Researcher: The target is a 4Fe-4S ferredoxin-type domain-containing protein from an unclassified Oscillibacter.

Target sequence: MKRSDYLKLCVSAAMLTYRKPKVLYAGIEYYPEGYEMRFDKSGKAIHTAILRDCAKKNCLFYCPLKKVQEVARDE

Starting antibody Fv, numbered sequentially along each chain: VH: EVQLVESGGGLVQPGGSLKLSCAASGFTISTRSMHWVRQASGKGLEWVGRIRSKLRGSATAYAASMRGRLTISRDDSKNTAFLQMNSLKSDDTAMYYCVILSFVRGAQWGQGTLVTVSS VL: DIVMTQSPLSLSVTPGEPASISCRSSQSSLHSDGKNDYEWYLQKPGQSPQPLIYLDSNRASGVPDRFSGSGSGTDFTLKIIRVEAEDAGTYYCMQNLQGLLTFGQGTRLEIK

Predicted complex (target, then binder):
């Protein structure tokens, strides 16, 4: 998903206690927690989503932002 | 670019049936509820029903006025939702929109497809 | 059954002046976060509805900051602090109660 859209979800997830936004990665739902950008040796940007496990709240996953999908509000 | 395109509208006689399609592009519908909303010419917006994602059992809900005459379905492999309408009446004449709700952009609407029920 | 009532149904405003549209629901949709799930849409002539406000007070992408939503319980208000010619159209409120949507009857805004 777009970086700007994902960052808006991260802000909403931090502010809401009910109807927290979720995202889907590899068939599993997560809370959007954060974002990281790095550059590879060729200077290409690598965009990473930081996702929180919905069940094990102390677990974070780092995954490519392009593979993350928004879950609709009324889900 | 996120886009919703409705199709399948047209002229149909009272008592007839029609199946509308809502094709999505720029995103996958697999995580989304798909809503149908209609608007008769010169009138307000009326919610028709919705289907939830497969993660939520593809659960459907319908407006009370439409109960028994509608079936909403989805085919995630075609990135498309459907509205089957039966026993059509003249007061079903309207523009039919599909709609998704987002935390980021609010609701996203298609352009609509016109259904005309007339003798 | 939920009924959404808008007031006024028609409004004529001089450019540069404020406008206010209210919406009342027959049933509150309060959540534990203290927010209702109310939305506002603008339908310009010949167009599909477009989002203005969602989750009671959040502006949709690209919506000018002269638009604001507020309210609590069953009473909600859309305000435009300085109306412009491009704001003409019909405004709808909507309540989302756990995926069941109900629309208000609409408010037509005309520019003098």
């Amino acid at each position: 998903m777009k970086r700007s859209d994902y960052l808006k979800l991260c802000v909403s997830a931090a502010m809401l206690t009910y109807r927290k936004p979720k995202v889907l990665y590899a068939g599993i739902e997560y809370y959007p927690e954060g974002y990281e950008m790095r550059f590879d040796k060729s200077g290409k940007a690598i965009h990473t989503a930081i996702l929180r496990d919905c069940a094990k709240k102390n677990c974070l996953f780092y995954c490519p932002l392009k593979k993350v999908q928004e879950v609709a509000r009324d889900e | 670019e996120v886009q919703l395109v409705e199709s399948g509208g047209g002229l149909v006689q009272p008592g007839g049936s029609l199946k509308l399609s809502c094709a999505a592009s720029g995103f996958t519908i697999s995580t989304r509820s798909m809503h149908w909303v209609r608007q008769a010419s010169g009138k307000g917006l009326e919610w028709v029903g919705r289907i939830r994602s497969k993660l939520r059992g593809s659960a459907t809900a319908y407006a009370a006025s439409m109960r028994g005459r509608l079936t909403i379905s989805r085919d995630d492999s075609k990135n498309t939702a459907f509205l089957q309408m039966n026993s059509l009446k003249s007061d079903d004449t309207a523009m039919y929109y599909c709609v998704i709700l987002s935390f980021v952009r609010g609701a996203q609407w298609g352009q609509g497809t016109l259904v005309t029920v007339s003798s | 059954d939920i009924v959404m009532t808008q007031s006024p149904l028609s409004l004529s405003v001089t450019p540069g002046e404020p406008a206010s549209i209210s919406c009342r629901s027959s049933q509150s949709s309060l959540h534990s976060d203290g927010k209702n799930d109310y939305e506002w849409y603008l339908q310009k002539p010949g167009q599909s509805p477009q989002p203005l406000i969602y989750l009671d007070s959040n502006r949709a992408s690209g919506v000018p900051d002269r638009f604001s939503g507020s309210g609590s319980g069953t009473d909600f208000t859309l305000k435009i602090i300085r109306v412009e010619a491009e704001d003409a159209g019909t405004y709808y409120c909507m309540q989302n109660l756990q995926g069941l949507l109900t629309f208000g009857q609409g408010t037509r805004l005309e520019i003098k």

Modeller: All structures and outcomes here are computed predictions, not laboratory measurements.

Researcher: The first trial is VH T28S with VL H31W. VH T28 hydrogen-bonds to target Q69, and VL H31 rests against target Y18 and R19. Do these substitutions make a weaker binder?

Modeller: Not weaker, just about equivalent in the prediction, so the starting design remains the parent sequence. The serine only grazes Q69, and the tryptophan packs against R19 alone. Neither original contact seems essential.

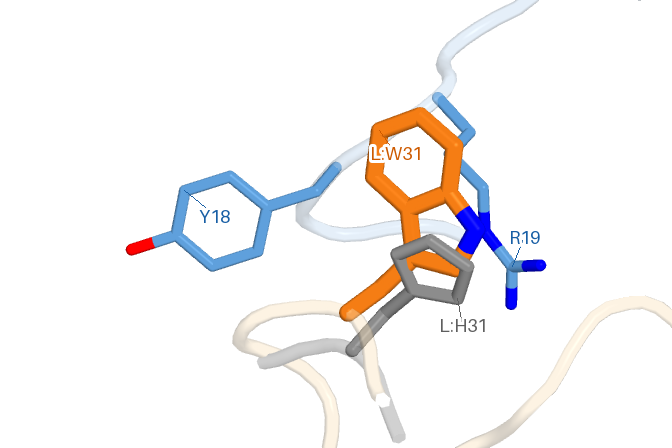
VL H31W beside target Y18 and R19, with the old side chain gray, the new one orange and target residues blue. Dashes in these pictures mark polar contacts in a single prediction; only those that persist from model to model count as bonds in the text.

Researcher: VL D33 forms a salt bridge with target R19, while VL G99 hardly reaches target D74. Is the binder improved by VL D33K/G99D?

Modeller: It appears not; predicted binding hardly changes, and neither is kept. The lysine lies against target Y18, the new aspartate sits against the similarly charged D74, and VL D37 loses its salt bridge to target R73. The contacts don't explain why this costs so little.

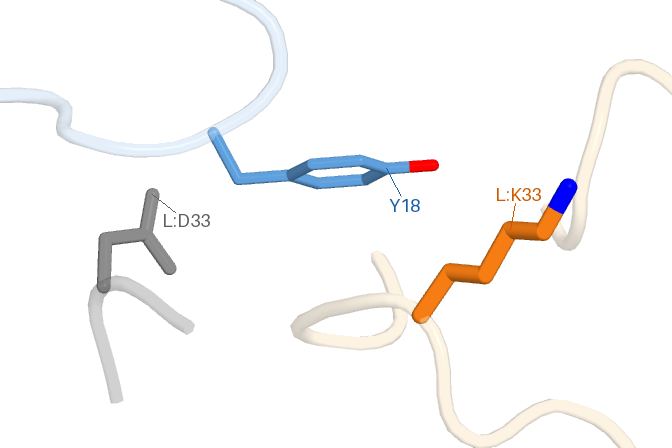
VL D33K near target Y18, with the old binder overlaid on the new pose.

Researcher: Next is VH T28S/F103H with VL H31N/N96L. VH T28 and VL H31 have the contacts already described. VH F103 packs against target L9, P21 and R73, its backbone bonding to E70, and VL N96 skims target R73 and D74. What happens to recognition?

Modeller: Predicted recognition improves, and this becomes the parent sequence. VH H103 keeps the phenylalanine's contacts, and VL L96 settles against target D74. VH S28 and VL N31 make little contact, but VH T31 gains packing with target Q69, and VL K35 with target Y18 and R19. The added packing may help, though no single substitution can be credited.

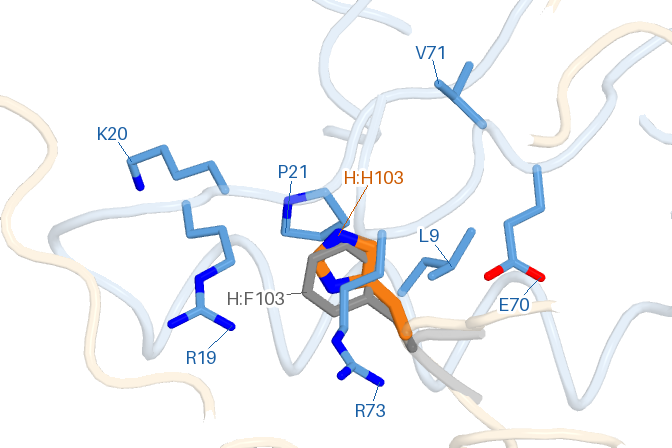
VH F103H among target L9, P21, E70 and R73.

Researcher: VH S30 hydrogen-bonds to target Q69. VH R32 lies against target E70 and A72, forming a salt bridge with E70. Can VH S30N/R32H be regarded as beneficial?

Modeller: Yes, the predicted benefit is large, and both are carried forward. The asparagine keeps the Q69 bond, the histidine touches only A72, and VH R52 gains a bond to the backbone of target D74. Perhaps a shorter, mostly neutral side chain lets the target's tail seat better, but the two effects aren't separated.

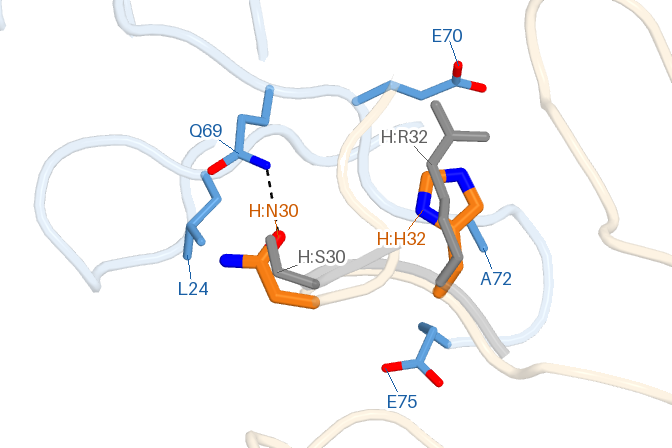
VH S30N/R32H with target Q69, E70 and A72.

Researcher: Now VH S33F with VL G34Y/N36D/S61I. VH S33 hydrogen-bonds to target D74 and E75. VL G34 and N36 have no stable contact, and VL S61 grazes target K8. Is this a weaker binder?

Modeller: Yes, it is predicted to be far weaker, and the parent sequence stands. The phenylalanine packs against D74 without the serine's bonds, while VH H35, R52 and S53 also lose bonds to D74 or E75. The new VL residues scarcely reach the target, so bulk at VH 33 is the likeliest cause.

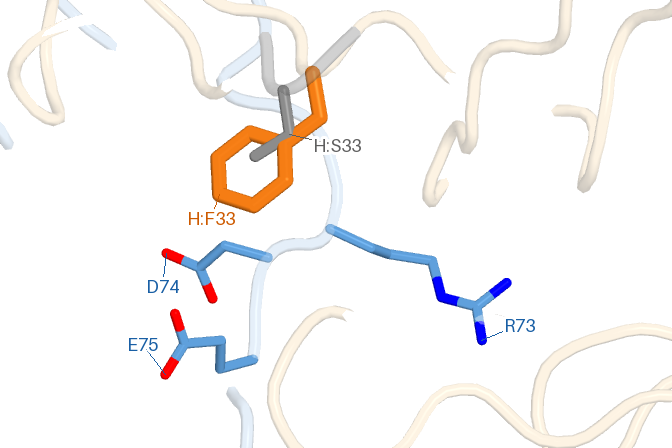
VH S33F beside target R73, D74 and E75.

Researcher: VH H35, like VH S33, hydrogen-bonds to target D74. Does VH S33Y/H35Y leave binding unchanged?

Modeller: No, computed binding falls sharply, and both are dropped. VH Y33 leans on target E75, VH Y35 has no lasting contact, and VH S53 loses its bonds to E75. Nearby VH arginines gain salt bridges to the tail, which apparently cannot replace the close hydrogen bonding.

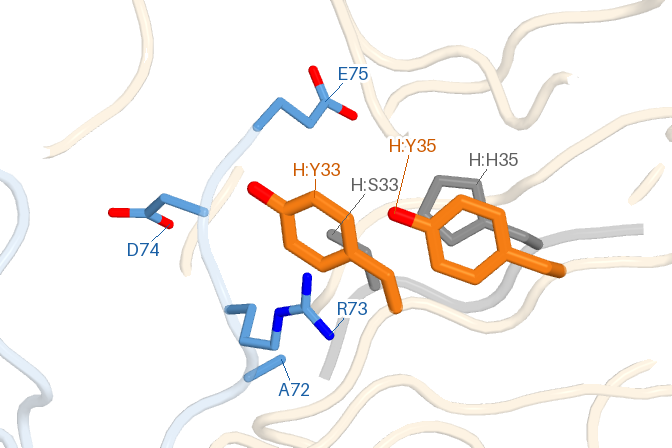
VH S33Y/H35Y along target A72 to E75.

Researcher: Consider VH L55D/S102R/H103S/V104N. In VH, L55 packs against target L24 and E29, S102 bonds to target E70, H103 nestles among target L9, R19, P21 and R73, and V104 meets target D5 and L9. Is the binder improved?

Modeller: It appears not; predicted binding is far worse, and nothing is kept. The binder cannot be placed reliably, so its new contacts are unknown. Replacing so much packing surface with polar groups plausibly contributes.

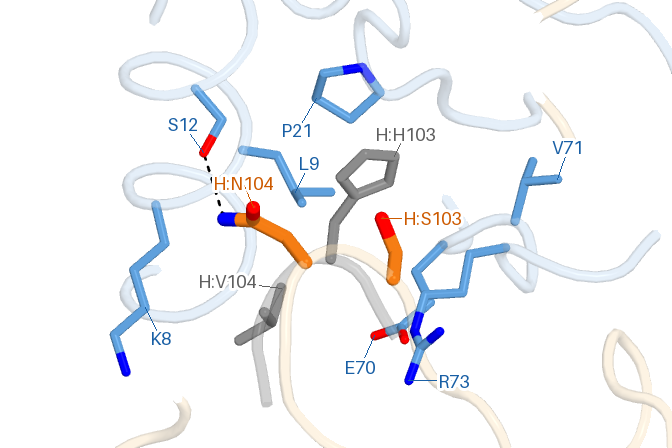
VH H103S/V104N with target K8, L9, P21 and R73.

Researcher: VH R105 forms a salt bridge with target D5, though near the positive K2, and VL L55 packs against target R73. How does VH R105V with VL L55S affect recognition?

Modeller: Modelled recognition suffers, so the parent sequence stays. The valine makes no stable contact, and the serine hardly reaches R73. Both are probably too short to do their predecessors' work, and either loss could be responsible.

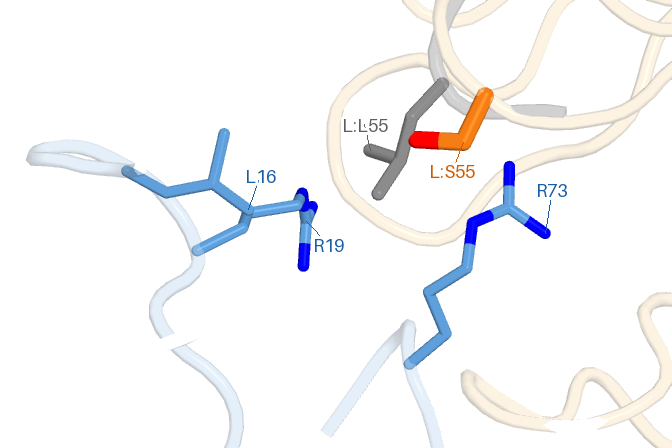
VL L55S near target L16, R19 and R73.

Researcher: Next comes VH T31S/S33G/R52A with VL D56S. VH T31 packs against target L24, Q69 and V71 and bonds to the backbone at E70 and A72. VH S33 and R52 hold the target's tail, while VL D56 has no regular partner. Is this beneficial for engagement?

Modeller: No, it is predicted to be highly detrimental and is discarded. VH S31 preserves most contacts, but the glycine retains only a backbone bond to target E75, and the alanine cannot make the arginine's bond to target D74. Small size alone seems insufficient here without hydrogen-bonding groups.

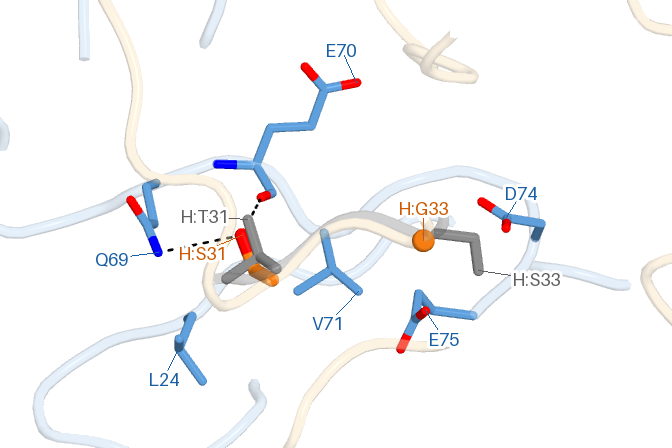
VH T31S/S33G with target L24, Q69, V71, D74 and E75.

Researcher: VH L101 packs against target R73 and D74 and pairs backbones with R73. VH V104 touches target D5 and L9. Does VH L101Y/V104N leave binding unchanged?

Modeller: No, predicted binding goes down, and neither is kept. The tyrosine still packs but loses the backbone pairing, and VH S102 loses its bond to target E70. The asparagine leaves L9, touching target K8 and bonding to D5's backbone. Aliphatic side chains may seat this loop better.

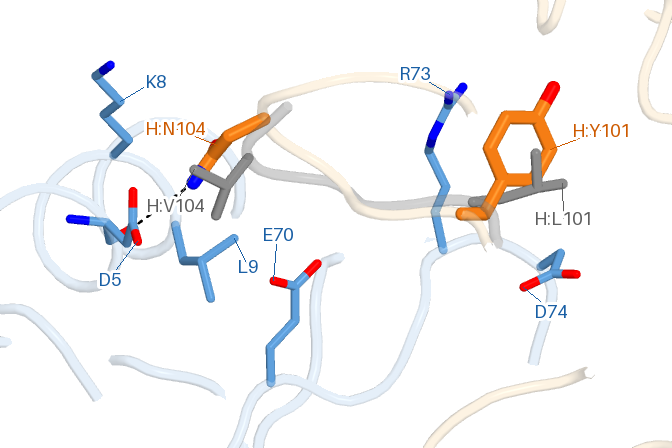
VH L101Y/V104N with target D5, K8, L9, R73 and D74.

Researcher: VH T31 lies against target L24, Q69 and V71, and VH H103 against target L9, R19, P21 and R73. Does VH T31N/H103N make a weaker binder?

Modeller: Yes, a much weaker one in the prediction, so the parent sequence holds. VH N31 keeps most contacts, although VH N30 loses its Q69 bond. VH N103 gains a bond to V71's backbone but leaves L9 and R19. A ring may fill that site better, though T31N could share the blame.

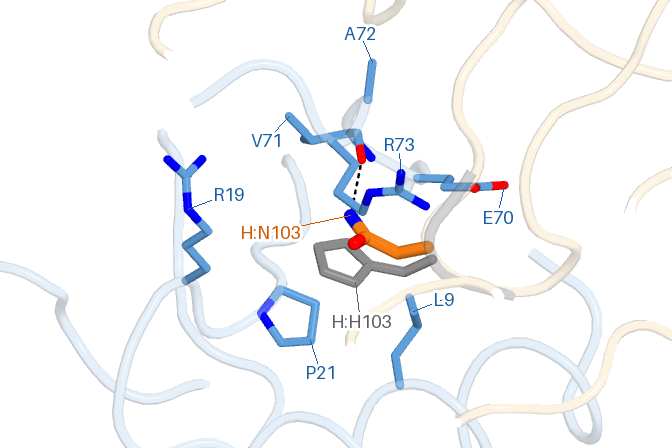
VH H103N among target L9, R19, P21, V71 and R73.

Researcher: VH S33 bonds to target D74 and E75, while VL S29 has no stable contact. Is the binder improved by VH S33T with VL S29L?

Modeller: It appears so; predicted binding improves, giving a new parent sequence. The threonine keeps the E75 bonds and exchanges the D74 bond for packing, plausibly because it adds a methyl while retaining the hydroxyl. The leucine makes no lasting contact, but an indirect effect is possible. Elsewhere, the backbone of VL L96 gains a bond to target R19.

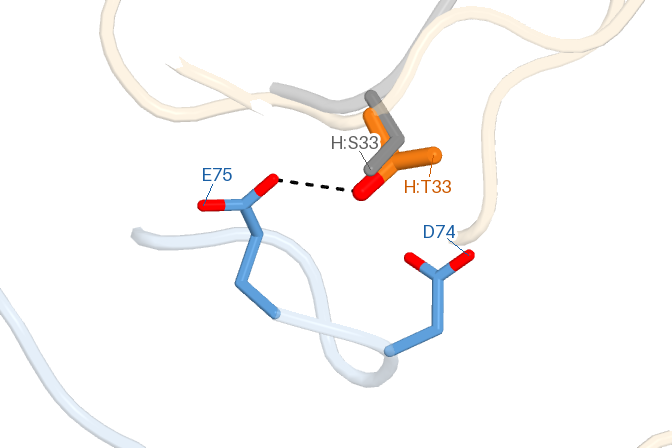
VH S33T beside target D74 and E75.

Researcher: Now VH T31N/H32R/T33S/H103F. In VH, T31 touches target L24 and V71, H32 target A72, and T33 target D74 and E75. Besides packing, VH H103 now bonds to the backbone of target R19. What is the effect on recognition?

Modeller: Predicted recognition suffers greatly, and the set is dropped. The asparagine keeps similar contacts and the arginine regains its salt bridge to target E70. The serine trades D74 packing for a hydrogen bond, and the phenylalanine cannot bond to R19. Undoing parts of earlier gains probably hurts, and T31N again coincides with VH N30 losing its bond to target Q69.

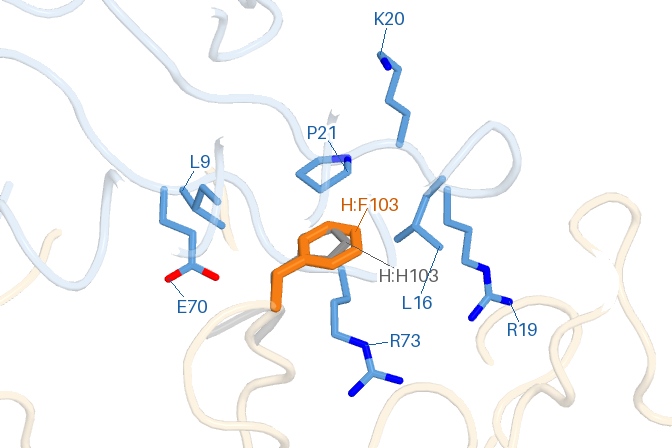
VH H103F among target L9, R19, P21 and R73.

Researcher: Take VH H32D/S53N with VL Y54I/L96F. VH H32 rests on target A72, VH S53 bonds to target E75, VL Y54 grazes target R73, and the VL L96 backbone bonds to target R19. Can this be considered beneficial?

Modeller: No, it is computed to be very detrimental, and none is retained. The aspartate still meets A72, but the other new residues make little or no contact. Both VH 53 and VH T33 release E75, suggesting that the tail's fit is disrupted.

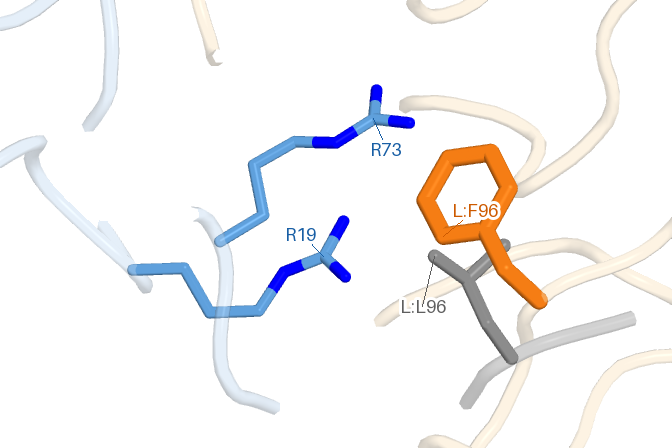
VL L96F near target R19 and R73.

Researcher: VH T33 holds target D74 and E75, and VL D33 now bonds to and packs against target T17 and Y18. Does VH T33R with VL D33E leave binding unchanged?

Modeller: No, expected binding drops steeply, leaving the parent sequence in place. The arginine forms salt bridges with D74 and E75, yet its backbone no longer bonds to E75, and the glutamate loses T17. Complementary charge apparently cannot make up for the altered fit.

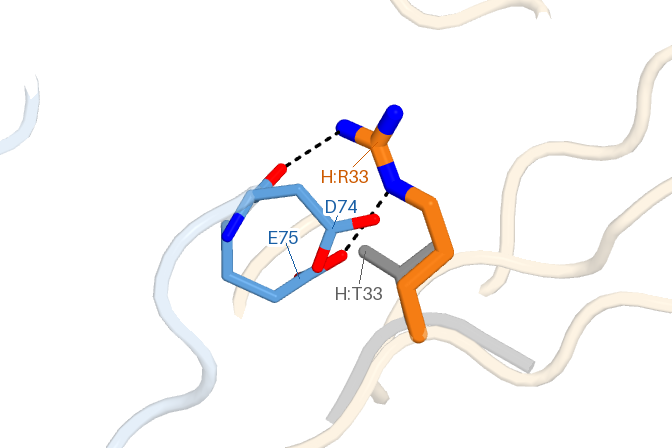
VH T33R beside target D74 and E75.

Researcher: Next is VH S53G/R56Y with VL S32N/Y54T. VH S53 bonds to target E75, and VH R56 touches E75 and forms a salt bridge with target E29. VL S32 and Y54 brush target Y18 and R73, respectively. Is this a weaker binder?

Modeller: Yes, far weaker as modelled, so it isn't adopted. The glycine keeps only its backbone bond, and the tyrosine replaces the salt bridge with a hydrogen bond and packing. The VL positions remain peripheral, so the lost hydroxyl and charge in VH are the likelier causes.

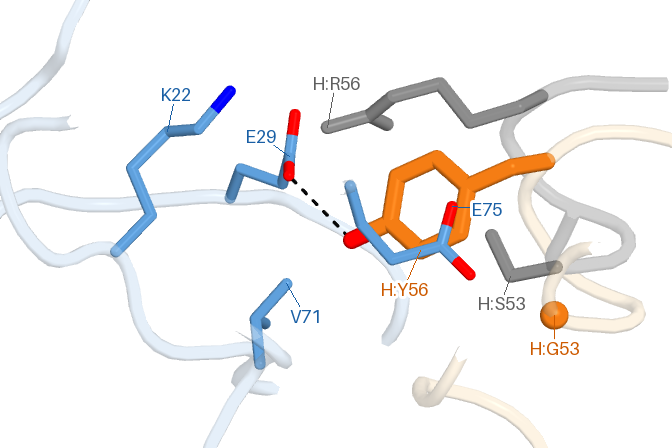
VH S53G/R56Y with target K22, E29 and E75.

Researcher: Which design is best overall?

Modeller: The one carrying VH T28S/S30N/R32H/S33T/F103H and VL S29L/H31N/N96L. It is predicted to bind far better than the start, with a confidently modelled interface.

Its sequence: VH: EVQLVESGGGLVQPGGSLKLSCAASGFSINTHTMHWVRQASGKGLEWVGRIRSKLRGSATAYAASMRGRLTISRDDSKNTAFLQMNSLKSDDTAMYYCVILSHVRGAQWGQGTLVTVSS VL: DIVMTQSPLSLSVTPGEPASISCRSSQSLLNSDGKNDYEWYLQKPGQSPQPLIYLDSNRASGVPDRFSGSGSGTDFTLKIIRVEAEDAGTYYCMQLLQGLLTFGQGTRLEIK

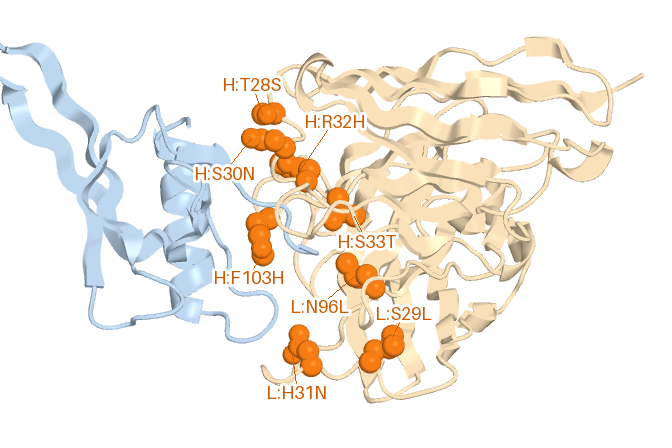
The whole final complex, with the target pale blue, the binder pale orange and side chains that differ from the start as orange spheres.

Researcher: What does this target want from a binder?

Modeller: The predictions favor a close hydrogen-bonding fit along target Q69 to E75. In VH, that means N30, T31 and H32 alongside this stretch, small hydroxyl side chains at 33 and 53 for target E75, and H35 and R52 for target D74. They also favor a ring, preferably histidine, at VH 103 and aliphatic residues at VH 55, 101 and 104. Around this core, VH R56 and R105 pair with target E29 and D5, and VL D37 and E39 with target R19 and R73.

Because substitutions come in groups, each preference is an inference. The predictions argue against bulky residues or glycine at VH 33, small polar replacements at VH 103 and 104, and new salt bridges gained at the expense of the hydrogen bonds holding the target's tail.